Researcher: The target is a SpoIIAA-like protein from Bacteroidota: MIEIFPENLSSINVKYFLDQSSIESYKKILVIKYIGKYRDGSQGNDDAKYMFAKGELGCKLYDPFGIILDFSQLEYNWGDLIEKVFNIGVESDIHNVVIIGDNCSNSIGTLLNGMNSKLKATDTEWIFDNYSEAKDYLEKKI

The starting design is a 71-residue minibinder: NEELERLKAAILEDFSELSDMFDEAEASGSDELFEDFYEFLNSVYEKYKNISDKRLRIMFFSRFLSFMFFQ

Computed backbone of the complex, before any changes:
């Protein structure tokens, strides 16, 4: 029997913040901030597993009405399991929206729009480059 | 929902086939098997490039690009 440490799966830091709807203040919003590098290709599969598990943990612990996935300090280039992270909260019927930053915006744009599109990641209605717009959109859904 | 799950399963099956074809080509070193792999890879792209569901597009393109770069 060998002791294991889930935090050894990924160097990505996960921070949780609690906010509330400005429309109905009892409706809590969980902000999950991912900080660090999602490793390229299949080496990032454990990053995806870790990010997903930490996201689902936040949902189980805090029972939010909505989720903001904050990738503003995430570096992501490519990797096949990233889609799991976008599905945080889906099994619990919790809406999520995403904030992107400079080190993942082009890559996520390609995932959303394809390799030959001029569209940006933020052209998708649930992808934002700032907190205020992400929150405004989310609280209208919850 | 059921249609999205069937589409997801089809995509994963095609990627499983791509993985098998690449492994066979790499093991043999056969130029013909690599050509068959790249032909199928292109057909998978053409088959799924216009998925309308944005979250399913992330699933497809994240795996497709991994095939392009991991190769």
């Amino acid at each position: 029997m060998i002791e294991i440490f889930p935090e050894n799966l990924s160097s990505i830091n996960v921070k949780y913040f609690l906010d509330q709807s400005s429309i109905e203040s009892y409706k809590k919003i969980l902000v999950i901030k991912y900080i660090g590098k999602y490793r390229d290709g299949s080496q990032g599969n454990d990053d995806a597993k870790y990010m997903f598990a930490k996201g689902e943990l936040g949902c189980k612990l805090y029972d939010p009405f909505g989720i903001i996935l904050d990738f503003s300090q995430l570096e992501y280039n490519w990797g096949d399991l990233i889609e799991k992270v976008f599905n945080i909260g889906v099994e619990s019927d919790i809406h999520n929206v995403v904030i992107i930053g400079d080190n993942c915006s082009n890559s996520i744009g390609t995932l959303l729009n394809g390799m030959n599109s001029k569209l940006k990641a933020t052209d998708t209605e649930w992808i934002f480059d700032n907190y205020s717009e992400a929150k405004d959109y989310l609280e209208k859904k919850i | 929902n059921e249609e999205l799950e069937r589409l997801k399963a089809a995509i994963l099956e095609d990627f499983s086939e791509l993985s098998d074809m690449f492994d066979e080509a790499e093991a043999s070193g056969s130029d013909e098997l690599f050509e068959d792999f790249y032909e199928f890879l292109n057909s998978v792209y053409e088959k799924y490039k216009n998925i309308s569901d944005k979250r399913l597009r992330i699933m497809f393109f994240s795996r497709f690009l991994s095939f392009m770069f991991f190769q």

Where do they meet?

Modeller: The binder's third helix lies across a hydrophobic patch formed by the target's F86, L111, L112 and W126. It also meets the target's acidic D80 and E83, and loop residues W78 and M115. All structures and changes in binding described here are computed, not measured. Each step alters the best design so far, the template.

Researcher: The first step is K54->V + I58->L + S62->Y, on helix 3. K54 hydrogen-bonds to target L112 and N113, I58 sits in the hydrophobic patch, and S62 bonds to the backbone of target D80. What happens?

Modeller: The variant is a poorer predicted binder, with no reliable placement. Valine cannot make lysine's side-chain hydrogen bonds, and tyrosine may crowd D80, but the three effects cannot be separated.

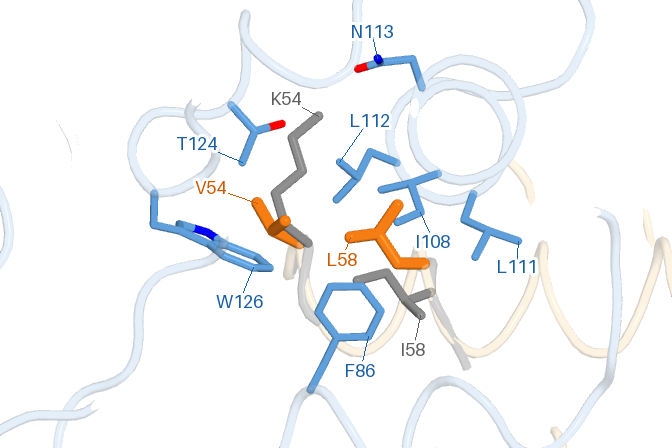
I58->L and K54->V overlaid on the template's pose, with old side chains gray, new ones orange and target residues, including F86, L112 and W126, blue. The close-ups each come from a single predicted structure, whose polar contacts are dashed; the text counts only contacts that most of the models share.

Researcher: What about F61->M + F69->K? F61 rests on target L111 and G114, and F69 on target W78.

Modeller: The modelled interface improves, and this becomes the template. Both new residues keep those partners. Binder Y45 gains contact with target M115, while K54 loses its bond to L112 and S66 leaves D80. Flexible methionine may fit more easily, or lysine may suit an exposed edge near acidic residues.

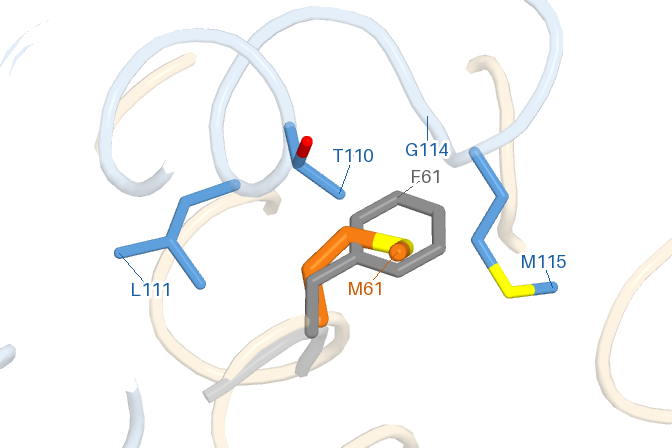
F61->M beside target L111, G114 and M115.

Researcher: R57 hydrogen-bonds to the backbone of target L112. How does R57->S fare?

Modeller: It gives a better predicted binder and is carried forward. S57 bonds to the backbones of both L111 and L112, and binder K54 regains its L112 bond. A small residue probably lets the helix settle closer.

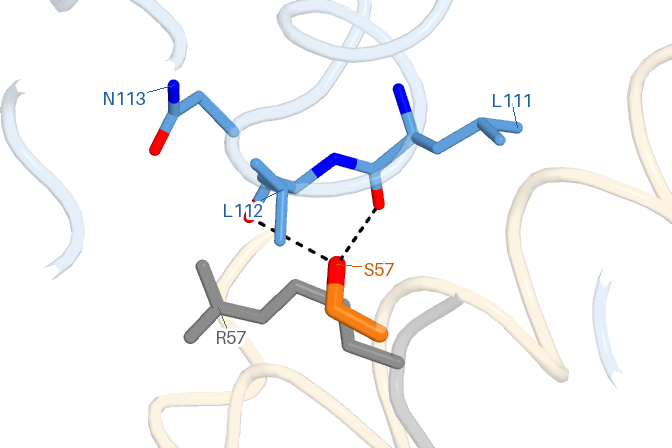
R57->S beside target L111, L112 and N113.

Researcher: And E13->A + S66->D? E13, on helix 1, has no lasting target contact, while S66 touches target W78.

Modeller: Predicted binding is about the same, so the template stays. D66 adds a hydrogen bond to target D80's backbone, but repulsion between the two acids may cancel the benefit. Binder F64 also loses contact with target M115.

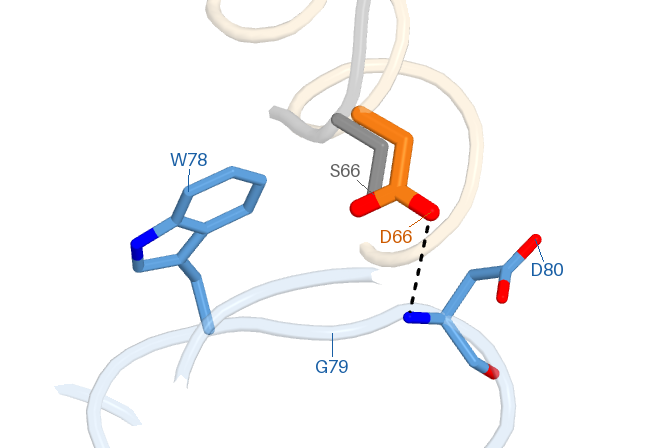
S66->D near target W78, G79 and D80.

Researcher: What does S66->D do alone, starting from that same W78 contact?

Modeller: The modelled interface holds level, and the change is not kept. The backbone bond and the neighbouring negative charges both reappear, consistent with an even trade.

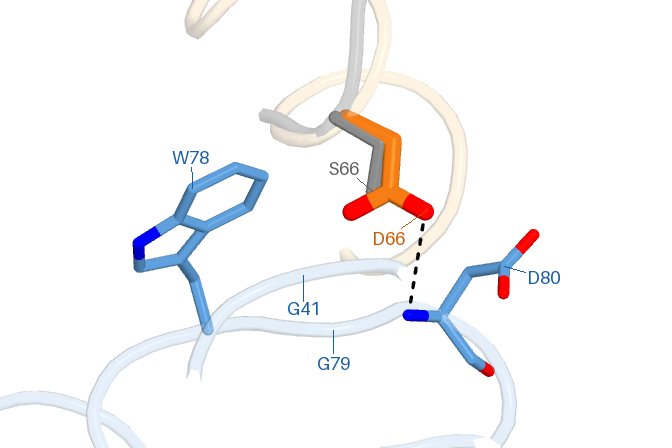
S66->D with target G41, W78, G79 and D80.

Researcher: Then M59->L + S66->D, where M59 lies against target E83 and S66 against W78?

Modeller: This is neither a better nor a poorer predicted binder, and the template stands. L59 keeps the E83 contact and D66 behaves as before. Binder I58 reaches target W126, while Y45 loses its bond to target M115. Position 59 seems to accept either hydrophobic residue.

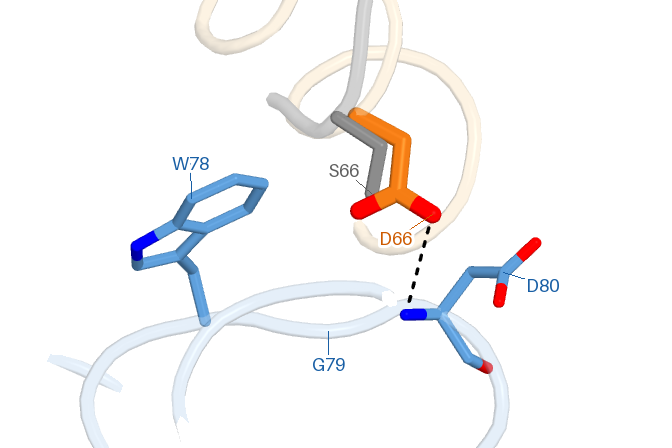
S66->D facing target W78, G79 and D80.

Researcher: I58 nestles among target E83, F86, L111 and L112. What follows from I58->S?

Modeller: The modelled interface deteriorates sharply, and no dependable pose emerges. Small, polar serine probably leaves the hydrophobic patch unfilled.

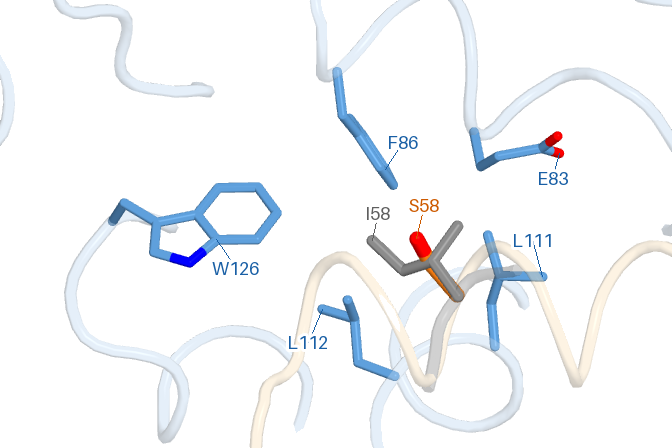
I58->S among target E83, F86, L111, L112 and W126.

Researcher: Consider Y45->F + R63->H. Y45, on helix 2, hydrogen-bonds to the backbone of target M115. R63 touches target D80 and forms a salt bridge with E83.

Modeller: That makes a much poorer predicted binder, whose position is uncertain. Phenylalanine lacks the hydroxyl for hydrogen bonding, and histidine is shorter than arginine and mostly neutral. Either loss could be responsible.

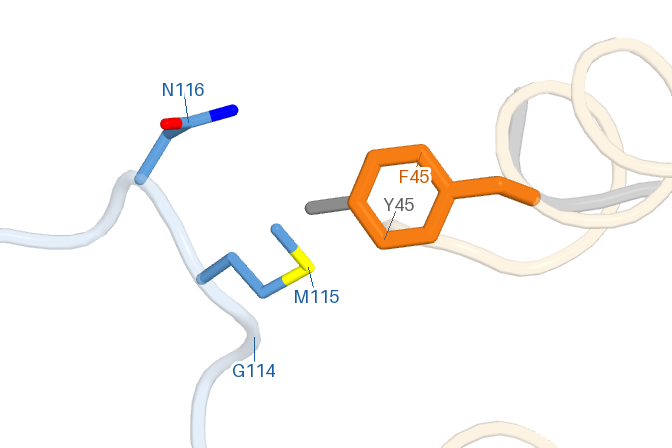
Y45->F overlaid on the template's pose, near target G114, M115 and N116.

Researcher: How about S62->A + F64->I + S66->D? On the target, S62 bonds to D80's backbone, F64 touches M115 and S66 touches W78.

Modeller: The modelled interface improves, and all three enter the template. A62 rests on D80, D66 bonds to its backbone, and I64 makes no steady contact. Binder R63 switches its salt bridge from E83 to D80, perhaps easing the repulsion there, and I58 gains target W126. Since S66->D was neutral alone, the gain probably needs one or both of the other changes.

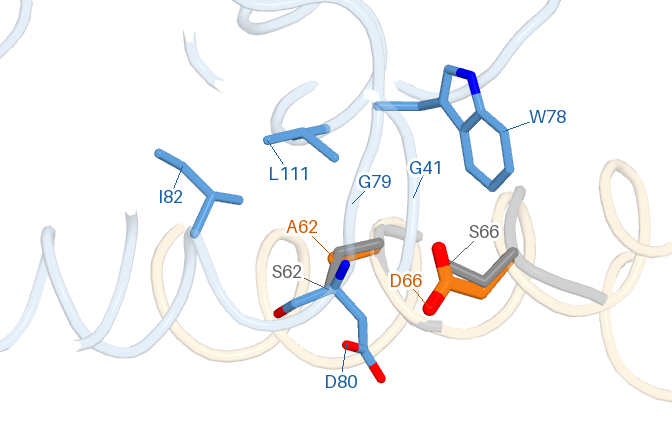
S66->D and S62->A near target W78, D80 and I82.

Researcher: M61 lies on target L111 and G114. What does M61->Y do?

Modeller: The result is a far poorer predicted binder, with no trustworthy pose. A rigid ring may fit badly so close to the target backbone. Phenylalanine was accommodated in the starting design, though, so the added hydroxyl or the changes made since may matter.

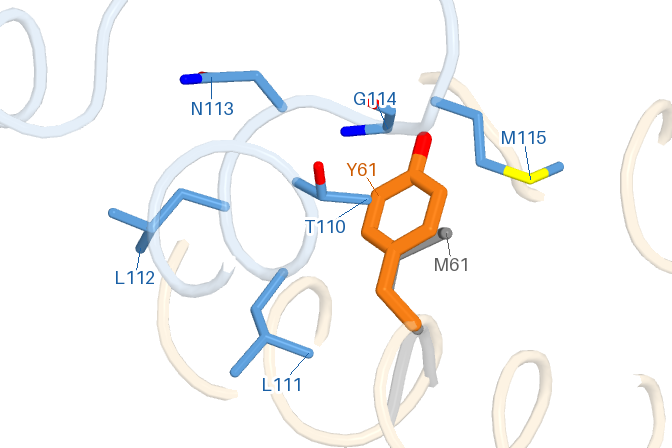
M61->Y overlaid on the template's pose, beside target L111, G114 and M115.

Researcher: Y45 and L65 both touch target M115, with Y45 also bonding to its backbone. What about Y45->H + L65->K?

Modeller: The modelled interface deteriorates severely, leaving the new contacts unknown. Lysine puts a charge against a hydrophobic methionine, and histidine may not reach the backbone as tyrosine does.

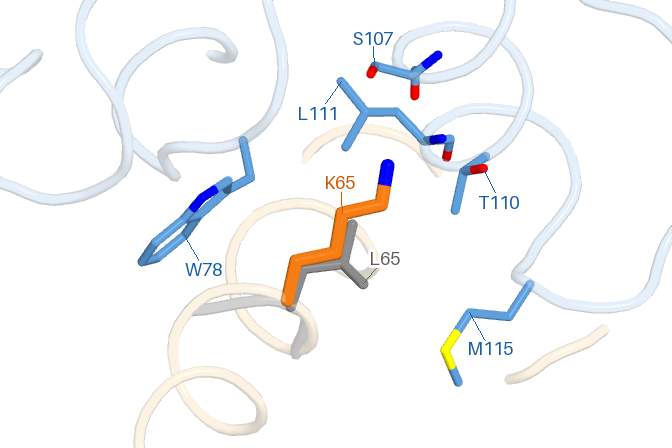
L65->K overlaid on the template's pose, near target T110, L111 and M115.

Researcher: And I58->A + L65->E, with I58 in the hydrophobic patch and L65 on target M115?

Modeller: This is a much poorer predicted binder that cannot be placed reliably. Alanine removes most of a buried side chain and glutamate brings charge to a nonpolar contact, so both plausibly contribute.

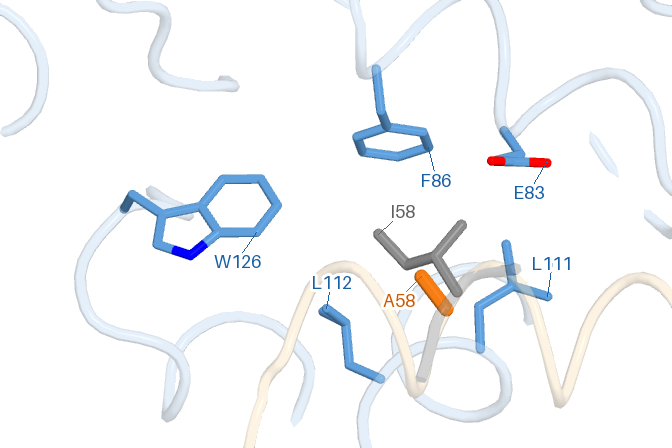
I58->A overlaid on the template's pose, among target F86, L111, L112 and W126.

Researcher: What if I58->H puts a ring where isoleucine meets target F86, L111, L112 and W126?

Modeller: The modelled interface deteriorates greatly, with no clear pose. Taken with the serine result, this suggests that bulk is not enough and the patch needs a nonpolar side chain of suitable shape.

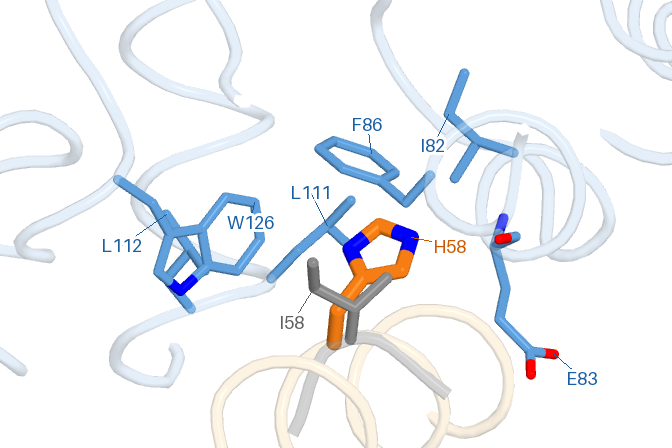
I58->H overlaid on the template's pose, among target E83, F86, L111 and L112.

Researcher: Y45->I + L65->F replaces two residues touching target M115 with hydrophobic ones. How does that step go?

Modeller: It yields a poorer predicted binder. Both still touch M115, F65 reaches target T110, and binder I58 and M61 add contacts. However, I45 cannot make tyrosine's hydrogen bond, and binder R55 loses its bond to target N96's backbone. Those losses may outweigh the extra packing.

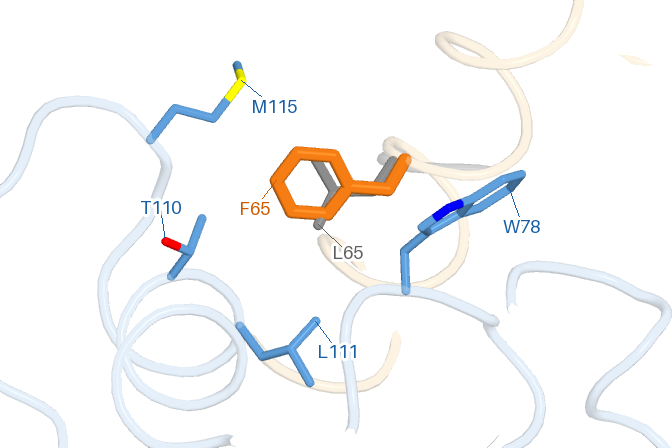
L65->F near target W78, T110, L111 and M115.

Researcher: Take K54->F + D66->M. K54 bonds to target L112 and N113 and lies along T124 and W126, while D66 contacts target W78 and D80.

Modeller: The modelled interface deteriorates steeply, and the binder has no settled position. Serine and aspartate perform alike at 66, so losing lysine's hydrogen bonds is a plausible cause, though methionine's effect is not isolated.

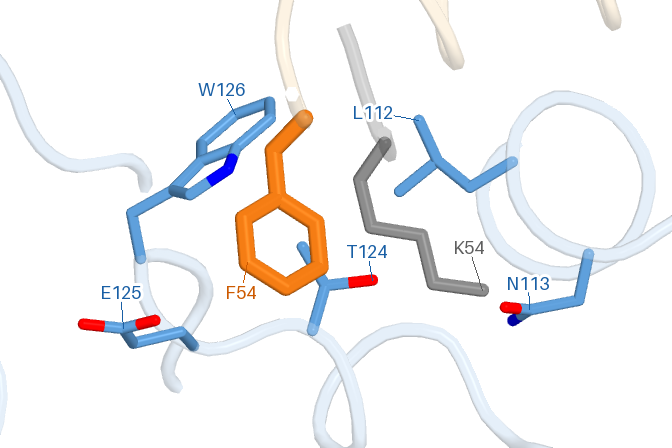
K54->F beside target L112, N113, T124 and W126.

Researcher: What of A62->V + L65->I + K69->V? The old residues touch target D80, M115 and W78, respectively.

Modeller: A far poorer predicted binder results, without a convincing pose. All three replacements branch next to the backbone, which helices tend to disfavour, and valine may be too large against D80.

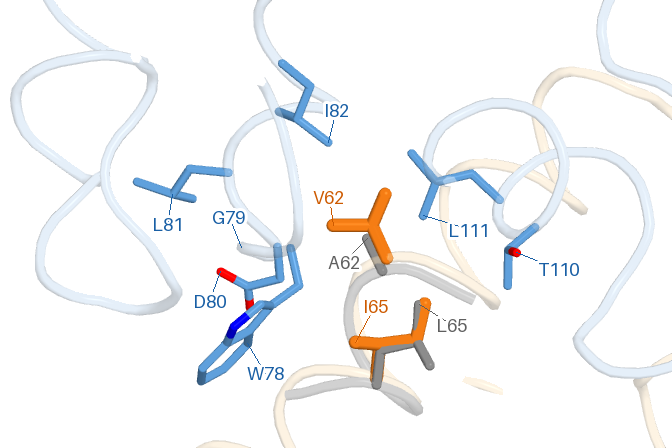
A62->V and L65->I overlaid on the template's pose, near target W78, D80 and L111.

Researcher: And R55->H + S57->W + I58->L? R55 hydrogen-bonds to target F86 and N96, S57 to target L111 and L112, and I58 fills the patch.

Modeller: The modelled interface deteriorates badly. H55 bonds to target N87 instead, and L58 touches only F86 and L111. W57 keeps the backbone bonds, but binder K54 loses L112 and N113. This end of the helix seems to be pushed out of its seat, though no single change can be blamed.

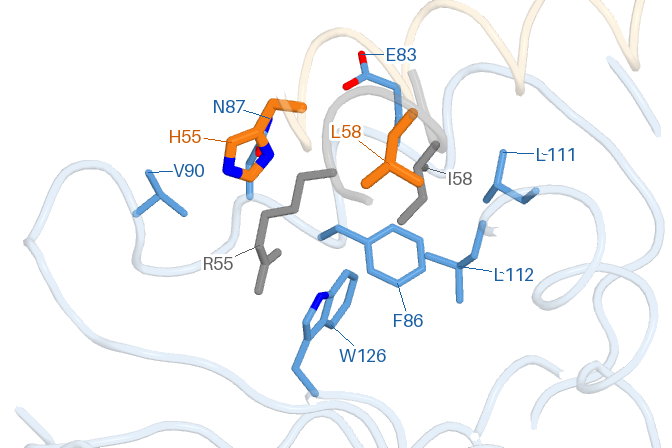
I58->L and R55->H near target F86, N87 and L111.

Researcher: How does M59->E + A62->V + L65->K do? These positions rest on target E83, D80 and M115, respectively.

Modeller: It is a much poorer predicted binder, and its contacts cannot be assigned. Glutamate may repel E83, valine may crowd D80, and lysine is probably a poor partner for M115.

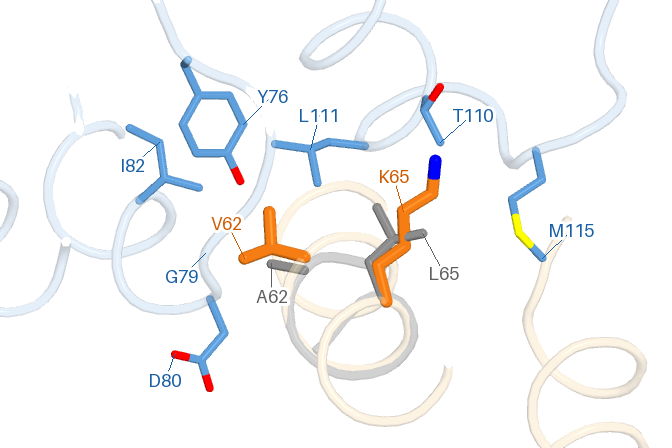
L65->K and A62->V overlaid on the template's pose, near target D80, L111 and M115.

Researcher: What about K54->M + R55->H + A62->T? K54 bonds to target L112 and N113, R55 to target F86 and N96, and A62 touches target D80.

Modeller: The modelled interface deteriorates heavily, with no reliable arrangement. Losing two long hydrogen-bond donors could explain it, as could a branched residue at 62.

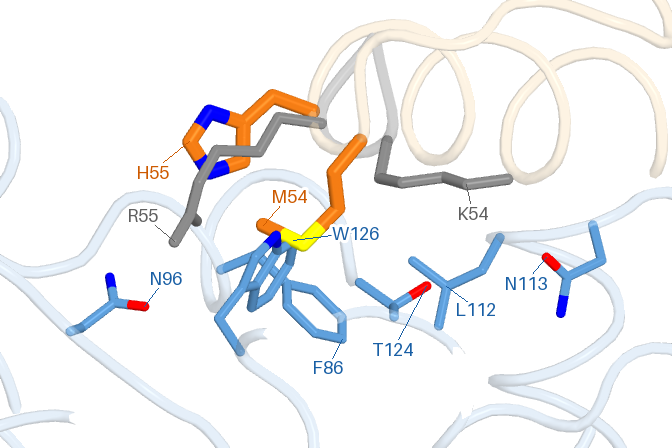
K54->M and R55->H overlaid on the template's pose, near target F86, N96, L112 and N113.

Researcher: Which design is best overall?

Modeller: The template carrying R57->S + F61->M + S62->A + F64->I + S66->D + F69->K. It is a far better predicted binder than the start, with a confidently modelled interface: NEELERLKAAILEDFSELSDMFDEAEASGSDELFEDFYEFLNSVYEKYKNISDKRLSIMFMARILDFMKFQ

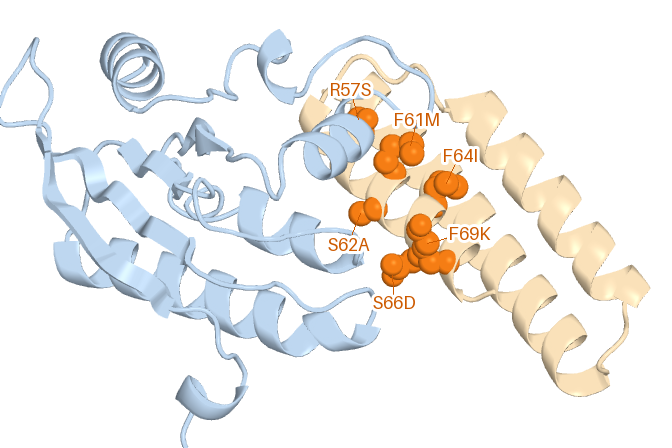
The final complex, with the target pale blue, the binder pale orange and side chains that differ from the start as orange spheres.

Researcher: So what does this target want from a binder?

Modeller: The predictions favor a helix with isoleucine at 58, filling the patch of target F86, L111, L112 and W126. Beside it they prefer a small serine at 57, against the target backbone, and a flexible methionine at 61. Single changes support all three.

Combined changes suggest keeping the binder's K54, R55 and Y45 as hydrogen-bond donors, L65 as a hydrophobic partner for target M115, and a small residue at 62 and positive R63 next to target D80. There is more freedom at 59, which takes methionine or leucine, and at 66, which takes serine or aspartate. Lysine at 69 is compatible with target W78.

The predictions argue most directly against polar residues at 58 and tyrosine at 61. Less certainly, they disfavor charge at 65, larger side chains at 62, and giving up the hydrogen bonds that surround the hydrophobic patch.